# A nanobody on the helix and strand of an RNase P protein

The surface this nanobody covered was made of a helix at the end of the target's chain and a neighbouring β-strand, with tyrosines, small aliphatic side chains and a few charges on show. The target was the ribonuclease P protein component from Ignavibacteria, or possibly one domain of it.

Target sequence: MKRCGLSKSEKIKSKKDFERLFTKGTTYISSGKEIKINYAISVNAEFSGVSFAVAVSKKSGTAVWRNRIKRLIRVSYRKNKSELVNICKSKRARLEIIFSPYELNQALKKHVKLNDIEPTVIEIITKLKYIV

Starting nanobody (VHH): QVKLQESGGGLVQPGESLTLSCAVSVRLSSFKSAGWYRQAPGKQREMVASIISSTSPYYLDSVKGRFTVSRDNTKNTVKLQMNSLKPEDTAIYYCNAFRHGSKIGIDYWGQGTQVTVSS

In silico complex, binder last:
Amino acid sequence: MKRCGLSKSEKIKSKKDFERLFTKGTTYISSGKEIKINYAISVNAEFSGVSFAVAVSKKSGTAVWRNRIKRLIRVSYRKNKSELVNICKSKRARLEIIFSPYELNQALKKHVKLNDIEPTVIEIITKLKYIV
Amino acid sequence: QVKLQESGGGLVQPGESLTLSCAVSVRLSSFKSAGWYRQAPGKQREMVASIISSTSPYYLDSVKGRFTVSRDNTKNTVKLQMNSLKPEDTAIYYCNAFRHGSKIGIDYWGQGTQVTVSS
Repeated sequence: MKRCGLSKSEKIKSKKDFERLFTKGTTYISSGKEIKINYAISVNAEFSGVSFAVAVSKKSGTAVWRNRIKRLIRVSYRKNKSELVNICKSKRARLEIIFSPYELNQALKKHVKLNDIEPTVIEIITKLKYIV
Repeated sequence: QVKLQESGGGLVQPGESLTLSCAVSVRLSSFKSAGWYRQAPGKQREMVASIISSTSPYYLDSVKGRFTVSRDNTKNTVKLQMNSLKPEDTAIYYCNAFRHGSKIGIDYWGQGTQVTVSS
């Protein structure tokens, strides 16, 4: 049993899945425009639950900055995912989500902390619970 | 165009109550959810409460048990009953409605109403 991490089915890994979500998925931009998601919902899927990834453009900052953004979004998601995952399972739905910085890069905000990210992730997760 | 108009803000003492109301210019049923955000000076805007027709409302942990969100589809209004108000509830409160289309989700916002709870 995985306690704090993500299982294989909870991770979006393939280039084909990323491309599908970016081109055919639904877009939502957070209220403060810091974070964008690209997502898709499948009903009666073989896997029910949430598949998750973070994509950060190389143009947004240095590798150190980008890795910190990825970590902060992943931590925020893991801390807040449980009800969303449970709703997906109860409805036999698979929700696939890519999180990306939108109006957020190293030039705009050099030093990013969890409190700068987690409220935005909570907003996004809450809205996703409504659409499943 | 979609327009949201807040009312009911003001200055109150700790422990008192306020009711915020938001008039929406189109049918509420056209939105996936509606609710309230707040922003205190120097703080990030945060979702306070949100409601849809088919699930339990969302509440920010710090307001659970004190605030109640409701919607009236006949009057096209969203309300926030705020009880047992505390100084930390002081903020500009914004009405929000969220529409989900096949390609994009869109938020609609009111101009905000000030709530001040004296310390």

Every structure here was predicted, and every effect came from comparing modelled interfaces rather than from measurement. Residues are numbered sequentially along each chain, not by an antibody scheme.

In the starting model, the nanobody's CDR1 and CDR2 gathered around target Y130 on the helix. CDR3 paired its backbone with the strand at target T27, while framework residues Y37 and M47 met the helix around target E123 and K127. A script chose the mutations, and each variant was built on the best design so far, the incumbent.

## CDR3 and its neighbours between helix and strand

As a result of S50→R + D107→T, predicted affinity fell sharply. The model could no longer place the nanobody with confidence. S50, in CDR2, had packed against target Y130 and hydrogen-bonded to it, a close fit that a long arginine might not manage. D107, in CDR3, had formed a salt bridge with target K127 and a hydrogen bond with target Y28, despite lying near the like charge of target E123. Threonine cannot supply that salt bridge, but either mutation could have caused the loss.

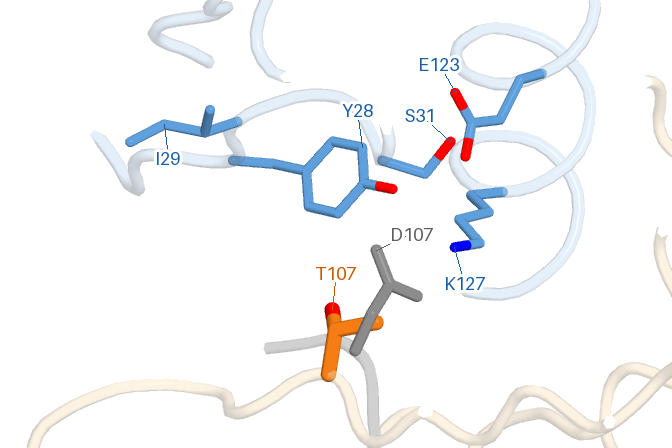
D107→T laid onto the earlier pose near target Y28, E123 and K127, with the old side chain in gray, the new one in orange and target residues in blue. Here and below, any dashes link polar atoms that lie close in one sampled model; some don't hold up in repeat predictions, and the text doesn't count them.

In the models, S33→K + G105→A appeared to compromise binding severely. Again no reliable arrangement emerged. S33, in CDR1, had rested against target Y130, and G105, in CDR3, had made a backbone hydrogen bond with target T27. Lysine may have been too long for its spot, or alanine may have disturbed the loop, and this pair alone could not say which.

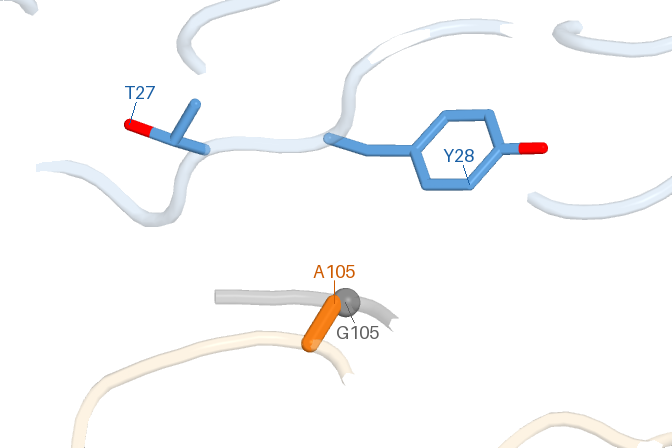
G105→A laid onto the earlier pose beside target T27 and Y28.

What T55→L + D107→E did to predicted binding was reduce it drastically. The complex became too uncertain to read contacts from. T55, in CDR2, had only grazed target Y130, whereas D107 had engaged both target Y28 and K127. Glutamate keeps the charge but carries it one carbon further out, so if that mutation was responsible, reach mattered as well as charge.

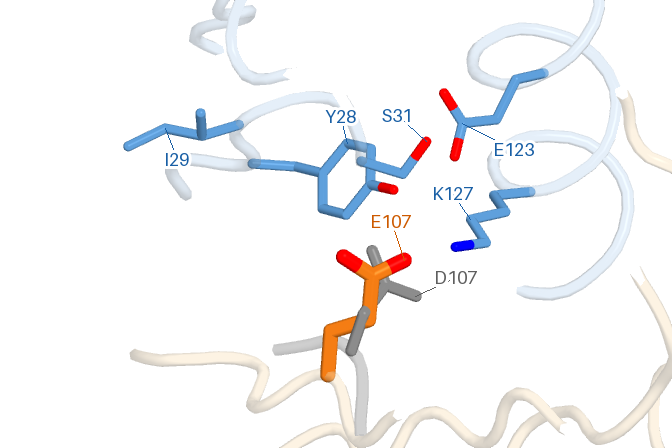
D107→E laid onto the earlier pose among target Y28, S31, E123 and K127.

Against the incumbent, F98→L likely lost on binding, and by a wide margin. This single CDR3 mutation left the docking unresolved. The phenylalanine had packed against target Y28, K127 and I131, spanning strand and helix. Leucine is also hydrophobic, which suggested that the flat ring offered a fit that greasiness alone could not.

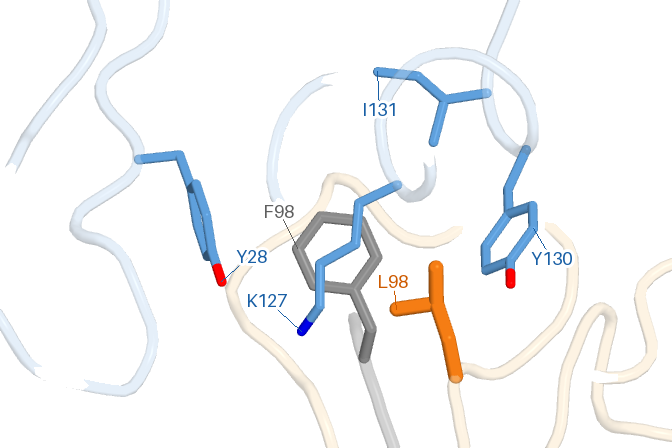
F98→L with target Y28, K127, Y130 and I131.

With G105→L, predicted affinity increased. The leucine kept the backbone hydrogen bond to target T27 and added packing against target Y28, Y39 and I131, apparently filling a hydrophobic patch that glycine had left vacant. The rest of CDR3 adjusted: I104 settled against target T27, F98 traded target Y28 for Y130, and H100 and S102 lost their hydrogen bonds to target Y39 and T26. Since position 105 had room for leucine, lysine at 33 became the likelier culprit in the earlier pair. This variant became the incumbent.

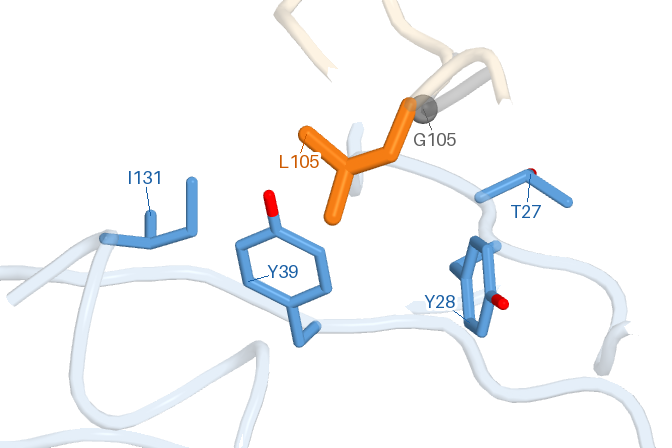
G105→L with target T27, Y28, Y39 and I131.

## CDR2 and the face of the helix

In the predictions, I52→S + P57→T appeared to boost binding greatly. Both positions lie in CDR2. Serine still packed against target Y130, as isoleucine had, and threonine brushed that ring where proline had made no lasting contact. Further away, F98 returned from target Y130 to Y28, L105 reached target T26, and M47 slipped off target K127. These small shifts did not explain so large a gain. Less bulk or a freer backbone may have let the loop settle, but neither mutation could be credited alone. Both were carried forward.

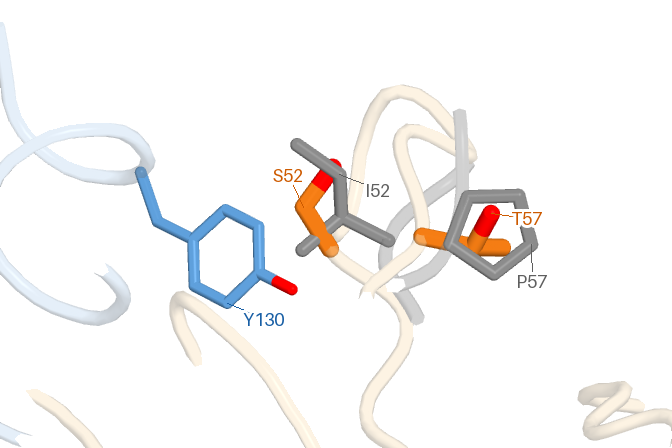
I52→S + P57→T beside target Y130.

The modelled effect of S56→T + F98→G was to reduce binding. Threonine, in CDR2, packed against target Y130, which serine had hardly reached. Glycine gave up the F98 contacts with target Y28, K127 and I131, and L105 lost touch with target T26 and Y39. New hydrogen bonds, from nanobody S50 to target Y130 and from nanobody N96 to target K127, evidently did not compensate. The missing ring was the probable cause, although the drop was milder than with leucine. The incumbent and the accompanying mutation differed, so the two were not directly comparable.

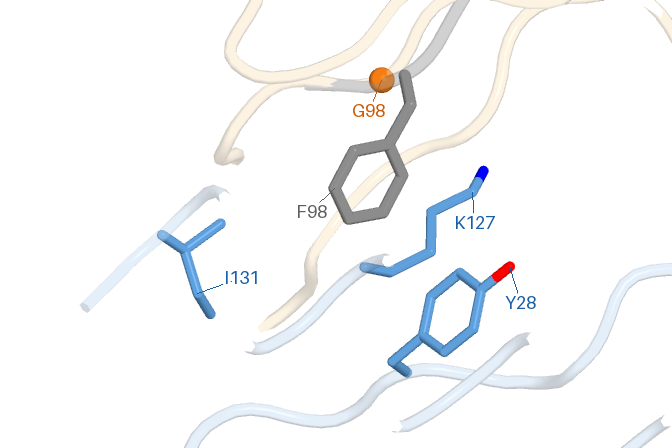
F98→G with target Y28, K127 and I131.

Set against the incumbent, Y58→S was predicted to lose heavily on binding. This CDR2 tyrosine had lain across target I122 and T126, whereas serine only skimmed target T126 and Y130. M47 regained its contact with target K127, but that seemed little help. As a lone mutation, this was good evidence that the broad side chain was valuable for covering this stretch of helix.

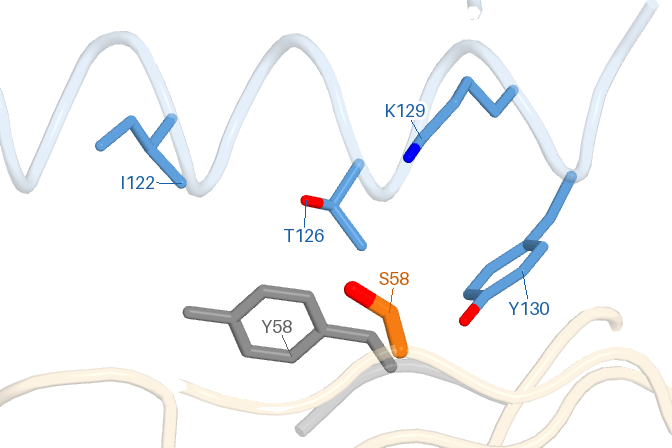
Y58→S with target I122, T126, K129 and Y130.

## The centre and rim of the interface

As a result of F98→E + K103→S, both in CDR3, computed affinity dropped steeply. No dependable model of the complex remained. Glutamate put a charge where the ring had packed against target Y28, K127 and I131. K103 had hydrogen-bonded to the backbone of target K24 and paired its own backbone with target T27, a pairing that serine could in principle keep. The earlier results pointed to position 98, without clearing the other mutation.

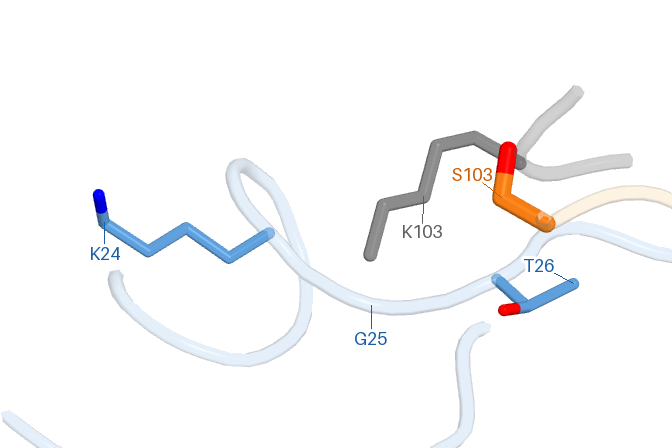
K103→S laid onto the earlier pose near target K24, G25 and T26.

According to the models, K32→F appeared to be neutral for binding. This CDR1 residue packed against target I131 as either lysine or phenylalanine. The hydrocarbon stem of lysine may already have been doing what the ring could do there, and the incumbent kept its lysine.

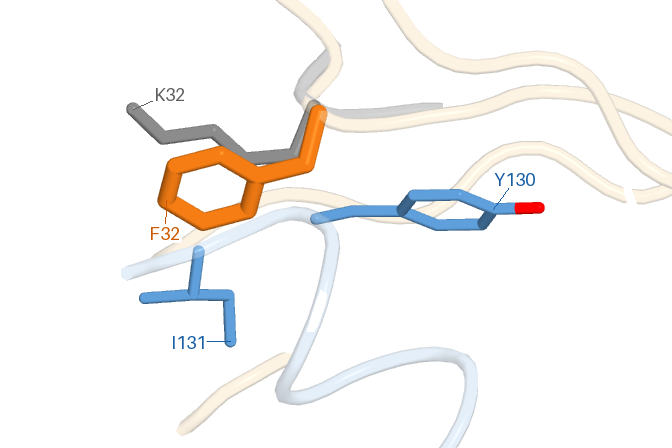
K32→F beside target Y130 and I131.

What T57→P + D107→R did to expected binding was cut it severely. The nanobody had no convincing position on the target. Proline undid part of the earlier CDR2 change, at a site that only brushed target Y130. Arginine replaced the salt-bridge partner of target K127 with a positive charge. Repulsion was a plausible cause, even with the acidic target E123 nearby, but restoring the proline may have cost something too.

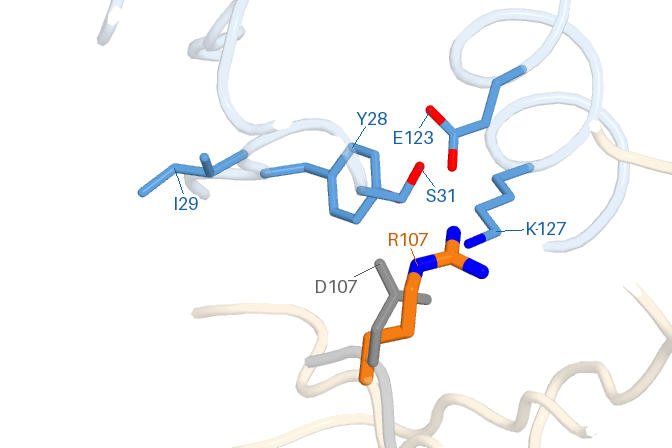
D107→R laid onto the earlier pose near target Y28, E123 and K127.

Against the incumbent, T57→M + N96→F likely lost on binding. Methionine stayed at the fringe of target Y130, like threonine before it. In CDR3, the new phenylalanine packed against target K127, which asparagine had scarcely met. M47 also reached that lysine, while L105 lost target T26. The contacts gave no clear explanation, though a ring may have crowded the polar groups around target K127.

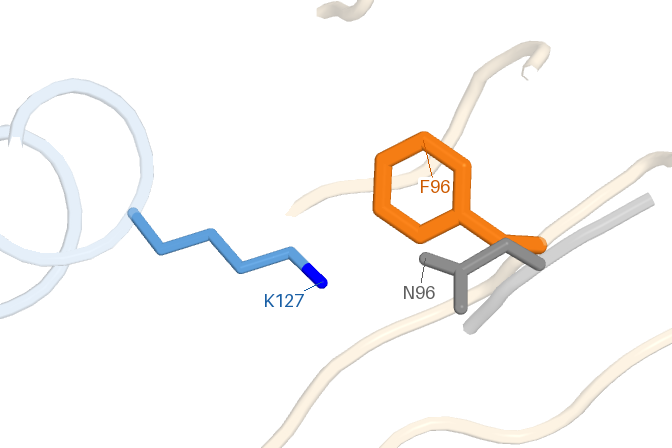
N96→F beside target K127.

## The three loops around the helix end and strand

With K32→F + S33→G, predicted affinity rose. F32 now packed against target Y130 as well as I131, while G33 largely withdrew from the tyrosine that serine had touched. Nanobody S50 gained a backbone hydrogen bond to target Y130, and M47 met target K127. F98 shifted onto target Y130 and away from Y28 and I131, and I104 left target T27.

K32→F alone had made no real difference on the same incumbent, so the gain depended on the glycine, by itself or together with the ring. Removing the serine side chain probably let CDR1 close around target Y130, which would also fit the earlier trouble with lysine at 33. This variant became the incumbent.

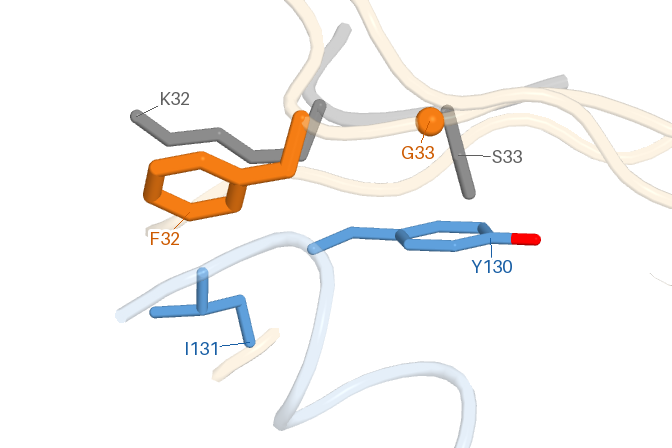
K32→F + S33→G with target Y130 and I131.

In the modelling, F32→Y + K103→R appeared to leave binding about where it was. Tyrosine kept target I131 but lost Y130, and F98 regained target I131. Arginine preserved the backbone pairing with target T27, packed against target K24 and hydrogen-bonded to the backbone of target T23. The gains and losses may have cancelled, or may simply have mattered little. Neither mutation was kept.

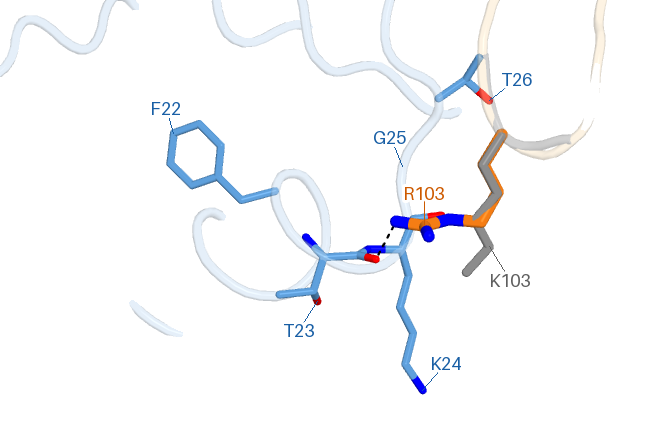
K103→R alongside target T23, K24, G25 and T26.

The predicted effect of F32→Q + Y58→K was to weaken binding. Glutamine held on to target I131 but not Y130. Lysine kept the packing on target T126 and a backbone hydrogen bond to target Y130, but no longer covered target I122. M47 lost target K127, and H100 exchanged its hydrogen bond to target Y39 for packing. Two rings had given way to flexible polar chains, and thinner coverage of the helix was the likely cost.

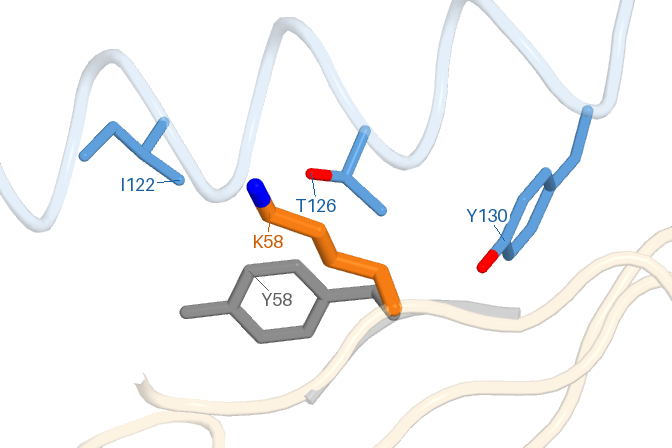
Y58→K with target I122, T126 and Y130.

Against the incumbent, Y58→I + D107→N was expected to lose badly on binding. Isoleucine packed against target T126 and Y130, but lost target I122 and the backbone hydrogen bond. Asparagine kept its contacts with target Y28 and hydrogen-bonded to target K127, though without a charge it could form no salt bridge. F32 lost target Y130 and M47 lost target K127, while F98 picked up target I131. Either mutation could account for the decline.

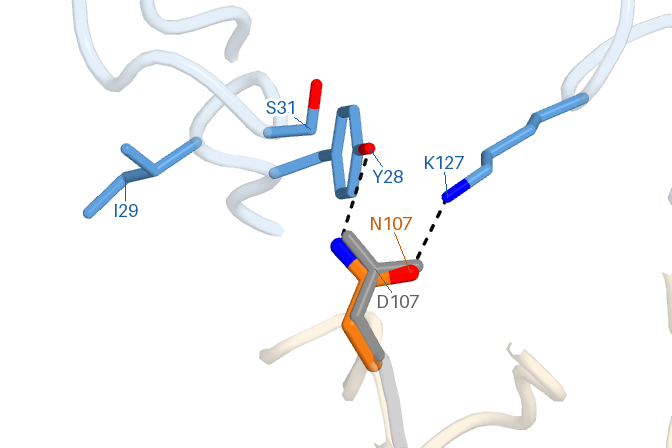
D107→N with target Y28, I29, S31 and K127.

## The assembled interface

The best design overall carried K32→F + S33→G + I52→S + P57→T + G105→L. Its modelled interface was confident, and it was predicted to bind far better than the starting nanobody.

Final sequence: QVKLQESGGGLVQPGESLTLSCAVSVRLSSFFGAGWYRQAPGKQREMVASISSSTSTYYLDSVKGRFTVSRDNTKNTVKLQMNSLKPEDTAIYYCNAFRHGSKILIDYWGQGTQVTVSS

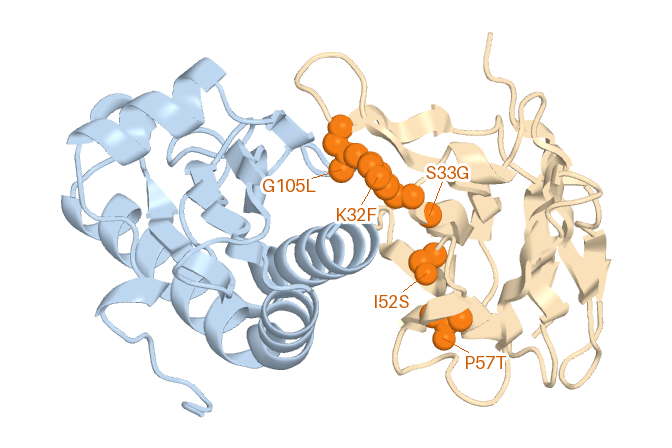
The whole final complex, with the target in pale blue, the nanobody in pale orange and the side chains that differ from the start as orange spheres.

## What this target wants from a binder

The predictions favored hydrophobic cover along the helix and the adjoining strand. Nanobody Y58 supplied it over target I122 and T126, F98 beside target K127 and Y130, and L105 against target Y28 and I131. Single mutations supported all three choices: aromatic rings at 58 and 98, and leucine over glycine at 105.

Around target Y130, the models preferred small side chains close in, with G33, S50 and S52 accompanied by F32 and T57. That evidence came mostly from paired mutations, so these residues are best treated as a set.

At 107, the predictions favored aspartate, linking target K127 and Y28. Every variant that replaced it fared far worse, although each also carried a second mutation. The best design also retained CDR3's backbone pairing with target T27 and the framework contacts of Y37 and M47, which were never put to the test by mutation.

The computed results argued against removing the rings at 58 and 98, altering the charge or reach of D107, and crowding target Y130 with long basic side chains at 33 or 50. Extra contacts around 96 and 103 brought no predicted gain in the pairs tried.